# A nanobody interface with a TusA family sulfurtransferase

## The target and its site

The target was a TusA family sulfurtransferase from Thiobacillus sp., or possibly one domain of it. The site comprised an exposed β-strand, the adjoining sheet face and a neighbouring helix, and the binder was a nanobody (VHH).

Target sequence: MPFRPAIFLPPILRTKKALTGLAKGDTLAVVSTDPGSLKDMQAFCKQTGNELVASSANQGEFEFLIRKN

Starting nanobody: QVQLQESGGGLVQAGGSLRLSCAASRSLPNLDSMNWYRQPPGMQRELVATIKSDGSTTYADSVKGRFTISRDRARNTVYLQMNSLKPEDTGVYYCNARRPLEDGYVFKVYWGQGTQVTVSS

Predicted complex (target, then binder):
């Protein structure tokens, strides 16, 4: 099984990179296994002006739904 | 370009049932999942039900046993059967589809316009 590149693209950087490829109004879903991701994602969206539309947790996975503004 | 269109919402008495539909304008390759969300008045959108590409389903605790998500692959349509409806189920119901991007942890999401569900006591 190939090694995941998490050490080079943390969830916030992965999110930032993916958002650059989207148009205004598009939505991104991000999955993370890091419990600290909720606070990080909330801060990221506030600082960048993007909208955290929803978040959820299920069995150790955290999911964030972000709209590019 | 894919478009999703919800239908089937309306006004219903508590204890009643509704069936929502979400039709895709064309087949979507490489989907991770299709999902139903709802947005109660003045609140954040919340996940209600998911159907994965392998057919497996999951539900929010608040709807387990009352709601059922299903898919007709031939018609590119996802359904939400909502039974034993309660006033707290009131909100705009949105369908979405998730297509994975390069790293498998990030997905582009396609949304429908939403359909209003109002449950009166």
């Amino acid at each position: 099984m190939p090694f995941r590149p998490a050490i080079f693209l943390p969830p916030i950087l992965r999110t930032k990179k993916a958002l650059t490829g989207l148009a205004k109004g598009d939505t991104l879903a991000v999955v993370s296994t890091d419990p600290g991701s909720l606070k990080d994602m909330q801060a990221f969206c506030k600082q960048t002006g993007n909208e955290l539309v929803a978040s959820s947790a299920n069995q150790g996975e955290f999911e964030f739904l972000i709209r590019k503004n | 370009q894919v478009q999703l269109q919800e239908s089937g919402g309306g006004l219903v008495q508590a204890g009643g049932s509704l069936r929502l539909s979400c039709a895709a304008s064309r087949s979507l390759p490489n989907l991770d999942s299709m999902n139903w969300y709802r947005q109660p008045p003045g609140m954040q959108r919340e996940l209600v039900a998911t159907i994965k590409s392998d057919g497996s389903t999951t539900y929010a605790d608040s709807v387990k046993g009352r709601f059922t998500i299903s898919r007709d692959r031939a018609r590119n349509t996802v359904y939400l059967q909502m039974n034993s409806l309660k006033p707290e189920d009131t909100g705009v119901y949105y369908c979405n589809a998730r297509r994975p991007l390069e790293d498998g942890y990030v997905f582009k999401v396609y949304w429908g316009q939403g359909t209003q569900v109002t449950v009166s006591s």

All structures and binding effects described here were inferred by computation, not observed experimentally. Residues were numbered sequentially along each chain rather than by an antibody scheme. Each variant carried mutations in the binder and was compared with the baseline, the best design up to that point.

Initially, the binder's CDR3 ran alongside the target strand, with Y105, F107 and V109 forming backbone hydrogen bonds to target V31, A29 and T27, respectively. Binder R98, D103 and K108 formed salt bridges with target E63, R14 and D26. Framework residues Y37, Q44, R45 and W111 lay against the target's sheet.

## The CDR3 strand and the sheet edge

Y105K+V109W was predicted to be strongly damaging and was discarded. Binder Y105 had packed against target R14, and V109 against target T27, L28 and A29, but the variant could not be placed with confidence. Either a positive charge near the arginine or a bulky indole on the strand might have been responsible.

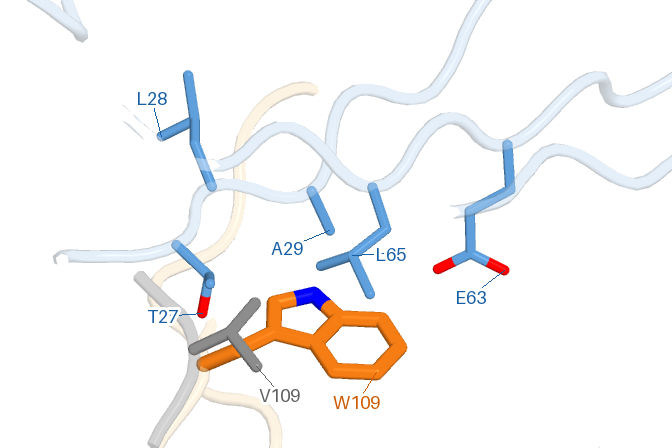
V109W near target T27, L28, A29, E63 and L65, with the old side chain in gray, the new one in orange and target residues in blue. Only one of the repeated predictions is pictured each time, with dashes for its possible hydrogen bonds; the description keeps to bonds found in a majority of the models.

For Y105Q+K108G, the predicted effect was also severely damaging, and no reliable binding mode emerged. The mutations removed the ring beside target R14 and the lysine paired with target D26. Glycine may also have loosened the strand, although neither change was isolated.

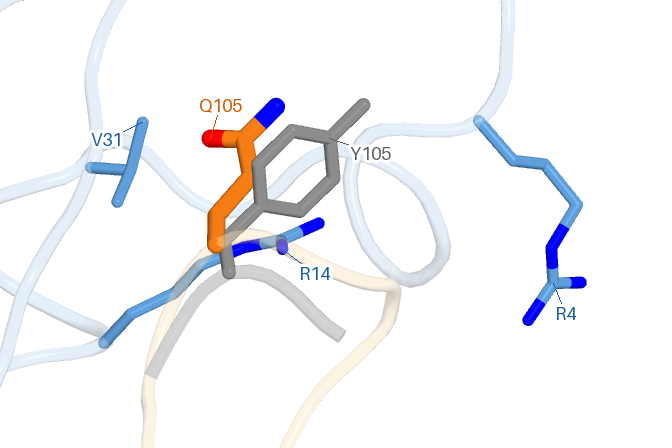
Y105Q with target R4, R14 and V31.

K108V alone was predicted to be damaging and was not kept. Valine packed on target L22 but could not replace the salt bridge to target D26. The binder shifted, losing packing from Y37, V109 and W111, which suggested that the lysine helped hold it in position.

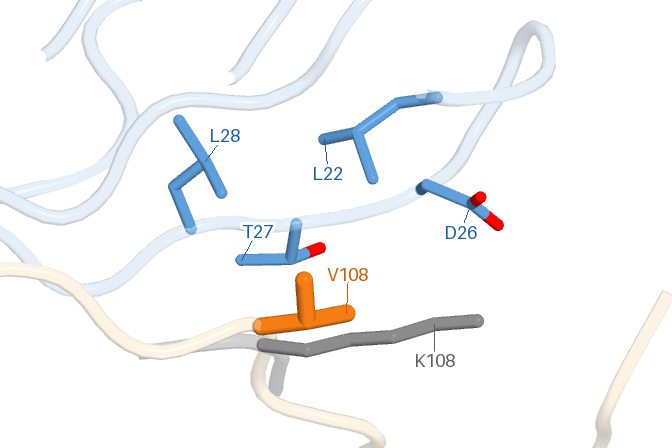
K108V beside target L22, D26, T27 and L28.

F107Y was predicted to be advantageous and became the baseline. Like phenylalanine, tyrosine packed on target A29 and V31 and kept the backbone bond to A29. Elsewhere, binder E102 replaced D103 as the salt-bridge partner of target R14. The added hydroxyl had no evident partner, so the contacts did not readily explain the gain.

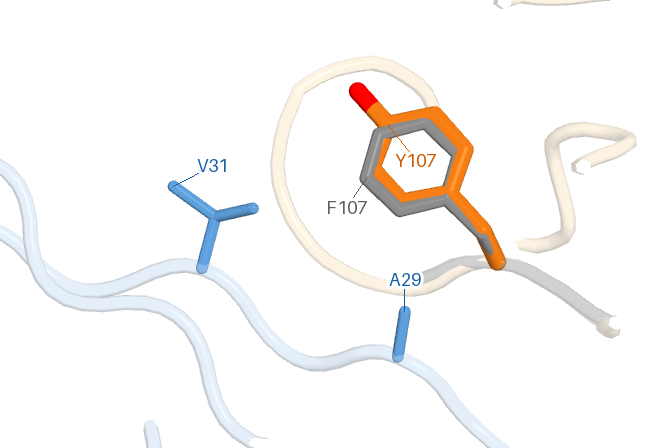
F107Y over target A29 and V31.

## The CDR3 loop and the helix around target R14

The combination R98K+E102W+V106K+Y107F was predicted to be damaging and was set aside. Binder K98 preserved the bridge to target E63, and the framework gained contacts, but W102 found no stable partner. Where V106 had packed on target R14 and L28, lysine reached R14, A18 and V30. Exchanging an acidic partner of R14 for a nearby positive charge plausibly outweighed the gains.

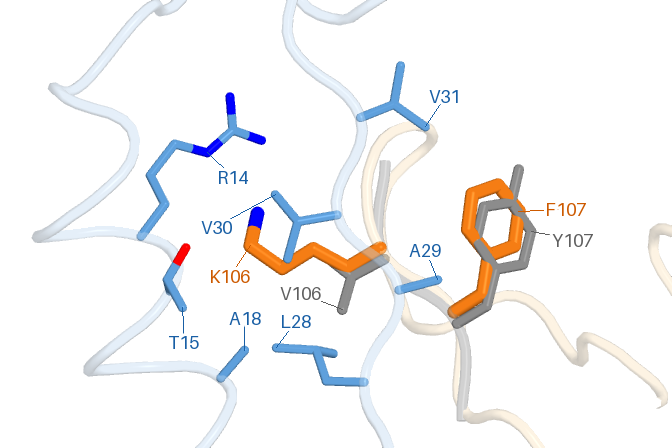
V106K and Y107F with target R14, T15, A18 and L28 to V31.

A damaging effect was likewise predicted for L101I+E102R, leaving the baseline unchanged. Both leucine and isoleucine at binder position 101 only grazed the target. The charge reversal was the likelier cause, since it removed the bridge to target R14 and put an arginine near target K17.

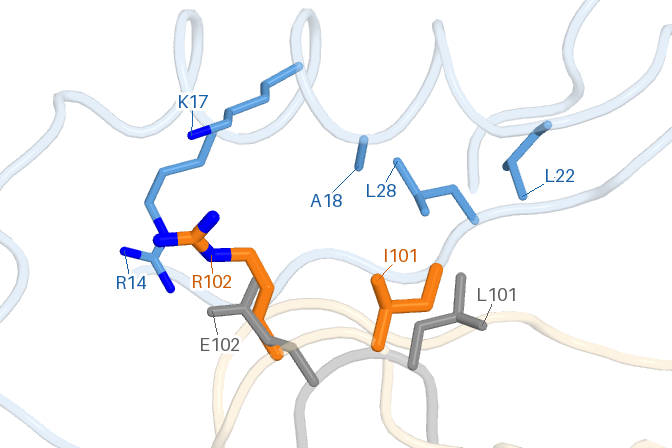
E102R and L101I near target R14, K17, A18, L22 and L28.

R98F+Y107I was predicted to be highly damaging, with the binder's placement left uncertain. Phenylalanine could not pair with target E63 as arginine had, and isoleucine replaced the ring over target A29 and V31. Their separate costs were unknown, and neither was retained.

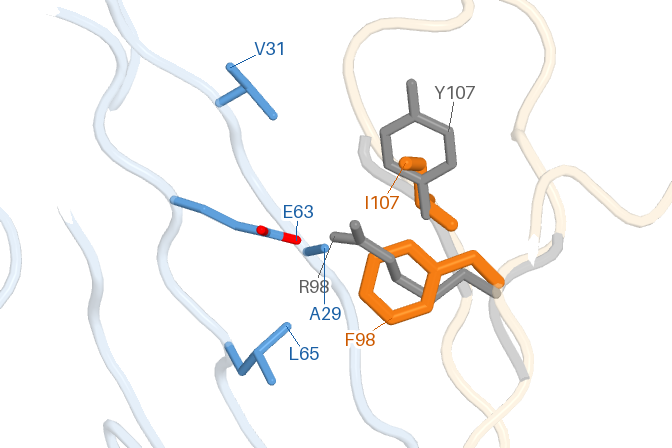
Y107I and R98F with target A29, V31, E63 and L65.

Y105E+Y107M was predicted to be strongly damaging and was dropped. Binder E105 exchanged packing on target R14 for a salt bridge, while M107 lost the packing on target A29 and V31. Both backbone bonds survived, but the binder moved and K108 left target L22. An added charge pair was evidently no guarantee of improvement.

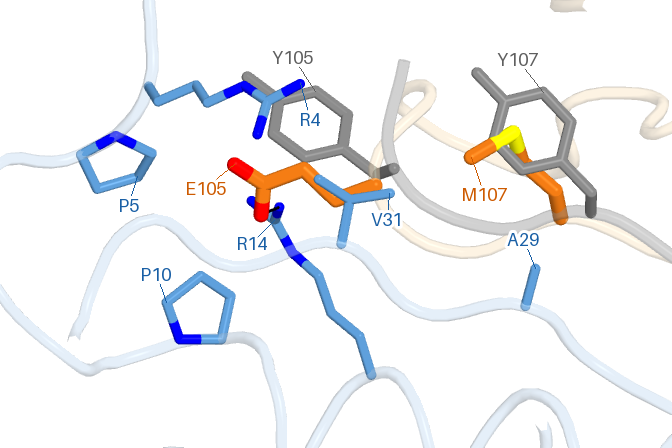
Y105E and Y107M with target R4, P5, P10, R14, A29 and V31.

The single mutation G104I was predicted to be damaging and was not adopted. Glycine had brushed target V31, whereas isoleucine made no lasting contact, and the bridge to target R14 passed from binder E102 back to D103. A β-branched residue may have restricted the turn of the loop.

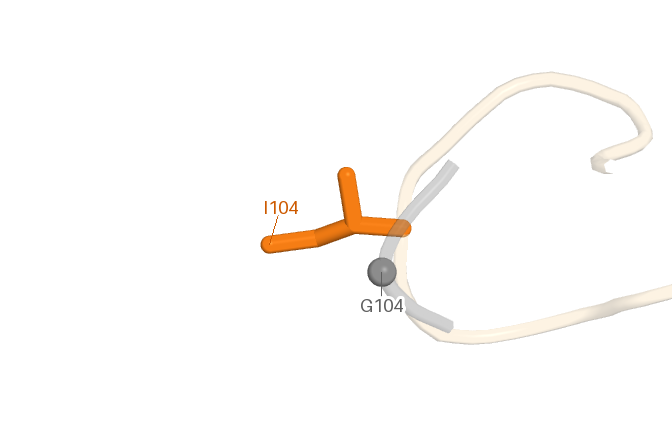
G104I, with no target residue close enough to be drawn.

For T58N+P100A+Y105R+Y107F, the prediction was again damaging, and the baseline stood. Binder positions 58 and 100 remained off the interface, F107 kept the tyrosine's contacts, and D103 took over the bridge to target R14. Binder R105 retained its backbone bond but replaced packing on R14 with a like charge, a plausible source of repulsion.

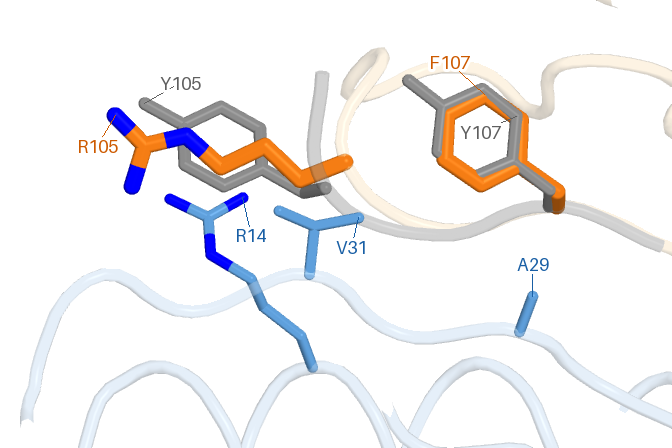
Y107F and Y105R beside target R14, A29 and V31.

## The strand, its flanking charges and the helix groove

R98Y+G104P+Y107E+K108G was predicted to be severely damaging and was rejected. It removed the binder's partners for target E63 and D26, put proline in the turn and set a carboxylate where a ring had covered target A29 and V31. No dependable complex was obtained, so no single cause could be assigned.

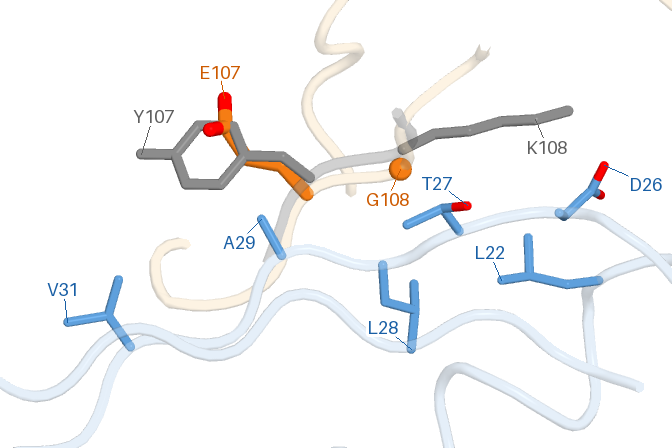
Y107E and K108G with target L22, D26 to A29 and V31.

R99Q+Y107F was predicted to be damaging and was not carried forward. Binder position 99 had no persistent target contact with either residue, and F107 preserved the contacts of Y107. Binder R45 gained packing on target V53, but E102 lost its bridge to target R14 and K108 its packing on target L22, suggesting an indirect effect on the loop.

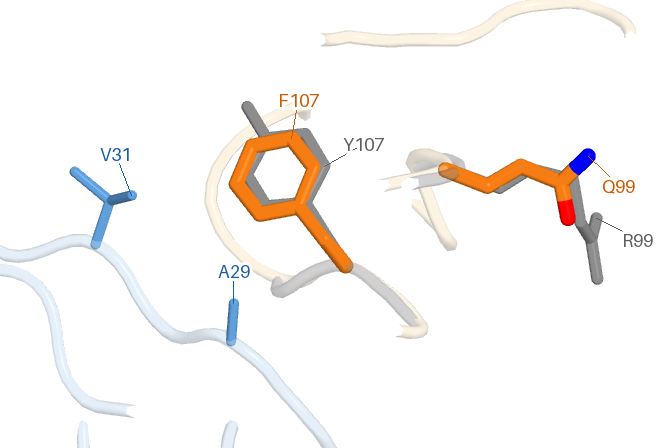
Y107F and R99Q, with target A29 and V31.

R98K+V106F was predicted to be advantageous, and both mutations entered the baseline. Binder K98 maintained the bridge to target E63. F106 kept valine's contacts with target R14 and L28 and extended to T15, A18 and V30, occupying the groove between helix and strand. Binder Y37, Q44 and R45 gained contacts with target A54, L52 and V53, although E102 lost its salt bridge. Fuller packing of the groove was a likely explanation, but was not tested apart from R98K.

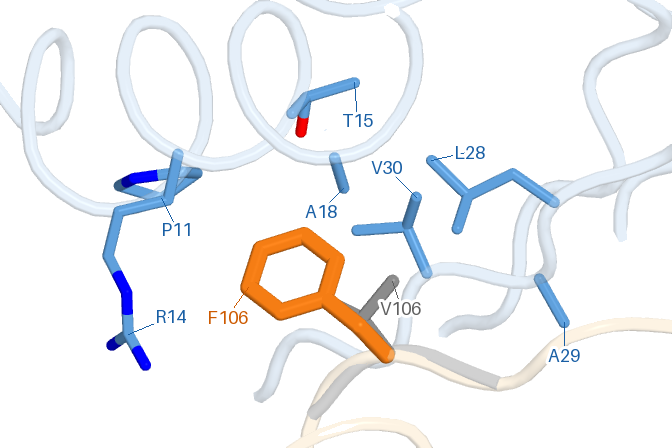
V106F among target P11, R14, T15, A18, L28, A29 and V30.

An advantageous effect was predicted for L28P+D54K+T58N+Y105G, which became the next baseline. Binder positions 28 in CDR1 and 54 in CDR2 stayed clear of the target, and binder N58 only brushed target N58. By this stage Y105 contacted the target only through its backbone bond to V31, which glycine preserved. Binder G104 gained a backbone hydrogen bond to target R14, perhaps through added flexibility, though the credit could not be divided among the mutations.

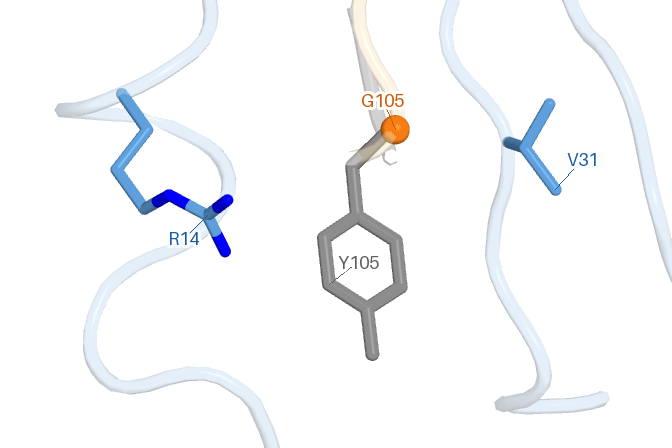
Y105G beside target R14 and V31.

## The sheet face and the CDR3 turn

L101N+Y107E was predicted to be highly damaging and was discarded. Binder N101, like the leucine, made only glancing contact. E107 kept its backbone bond but lost the packing on target A29 and V31 and brought a negative charge near target E63. Repulsion there may have disturbed the loop, since binder D103 lost its bridge to target R14 and G105 its bond to target V31.

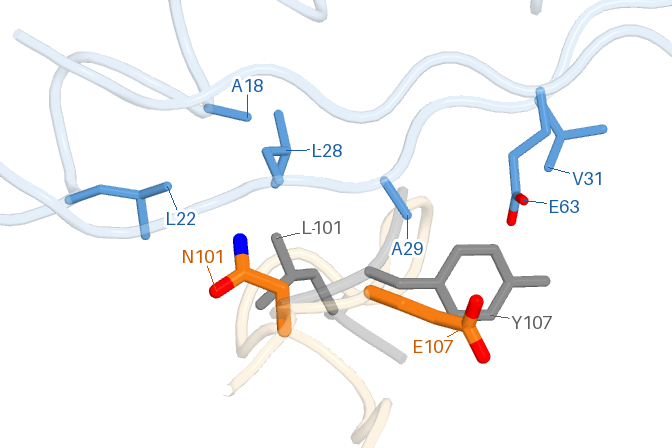
Y107E and L101N with target A18, L22, L28, A29, V31 and E63.

Y107F on its own was predicted to be tolerated, with essentially no change, and tyrosine was retained. Both rings made the same contacts with target A29 and V31. The earlier preference for tyrosine therefore seemed to depend on the surrounding sequence.

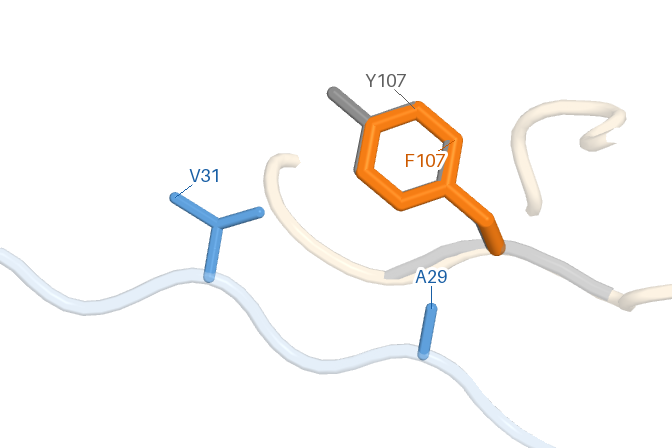
Y107F over target A29 and V31.

N96W was predicted to be strongly damaging and was not kept. Tryptophan, like asparagine, scarcely reached target L65. Meanwhile binder Y37 lost its contacts with target A54 and E63, and Q44 its hydrogen bond to target L52. The large side chain may have pushed the framework away from the sheet.

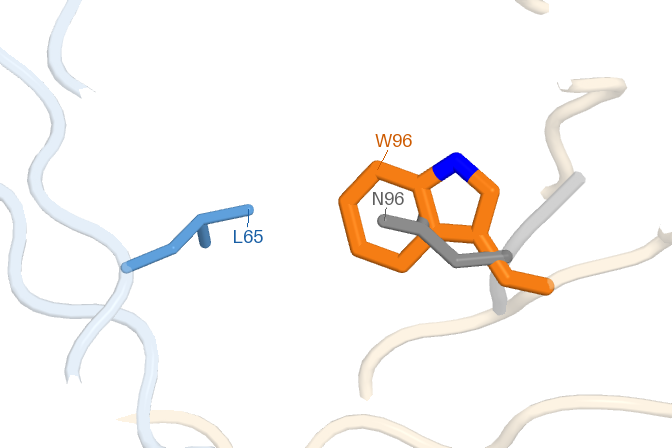
N96W near target L65.

For N58G+G104Y+G105D+K108N, the predicted effect was damaging, so the baseline remained. Binder position 58 lost its faint contact, while positions 104 and 105 kept their backbone bonds and D105 added packing on target V31. Binder N108 gave up the bridge to target D26 and most contact with target L22. That loss echoed K108V, although replacing the turn's glycines could also have contributed.

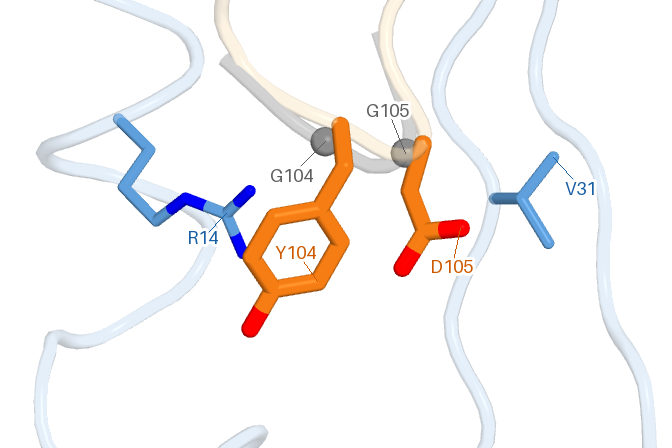
G105D and G104Y beside target R14 and V31.

Y107S was predicted to be tolerated, leaving the design about level, and was not adopted. Serine lost the packing on target A29 and V31 but kept the backbone bond to A29. The ring thus appeared dispensable in this baseline, possibly because binder F106 now anchored the strand.

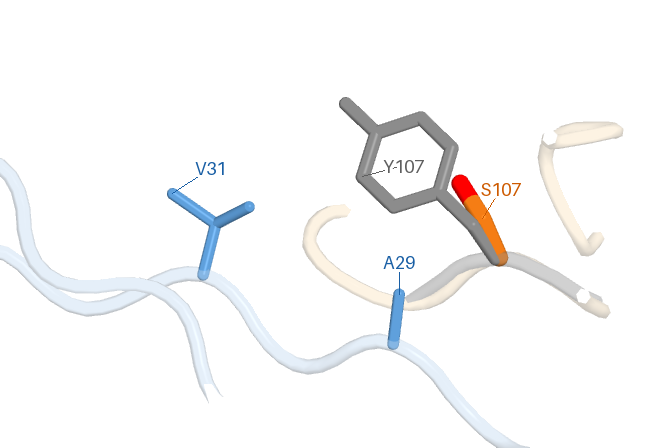
Y107S with target A29 and V31.

## The assembled interface

The best design carried L28P+D54K+T58N+R98K+Y105G+V106F+F107Y. It was predicted to be greatly improved over the starting nanobody, and its interface was modelled with confidence.

Final nanobody: QVQLQESGGGLVQAGGSLRLSCAASRSPPNLDSMNWYRQPPGMQRELVATIKSKGSTNYADSVKGRFTISRDRARNTVYLQMNSLKPEDTGVYYCNAKRPLEDGGFYKVYWGQGTQVTVSS

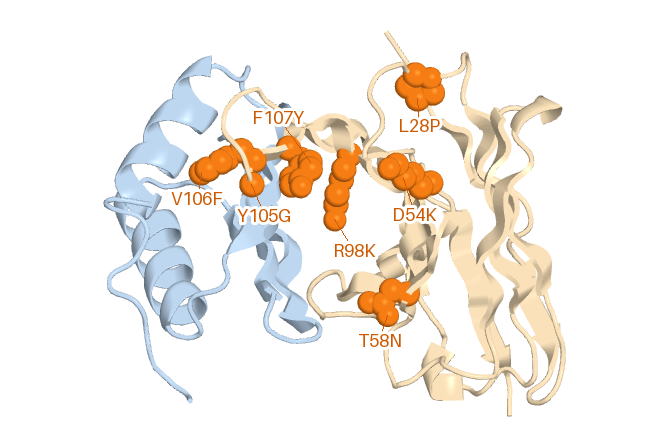
The final complex, with the target in pale blue, the binder in pale orange and side chains that differ from the start as orange spheres.

The predictions favored a CDR3 strand paired through binder positions 105, 107 and 109 with the backbone of target V31, A29 and T27. The best design placed an aromatic side chain at 106, in the groove lined by target R14, T15, A18, L28 and V30, and kept valine at 109. Position 107 accepted tyrosine, phenylalanine or serine in that design, whereas both variants with glutamate there fared very poorly.

Around this core, the predictions favored complementary charge: lysine at binder 108 for target D26, lysine or arginine at 98 for target E63, and an acidic residue at 102 or 103 for target R14. Glycines at binder 104 and 105 suited the turn, while Y37, Q44, R45 and W111 covered the sheet. The changes they argued against were added positive charge near target R14 and K17, loss of the flanking salt bridges, and bulky residues at binder positions 96 and 104.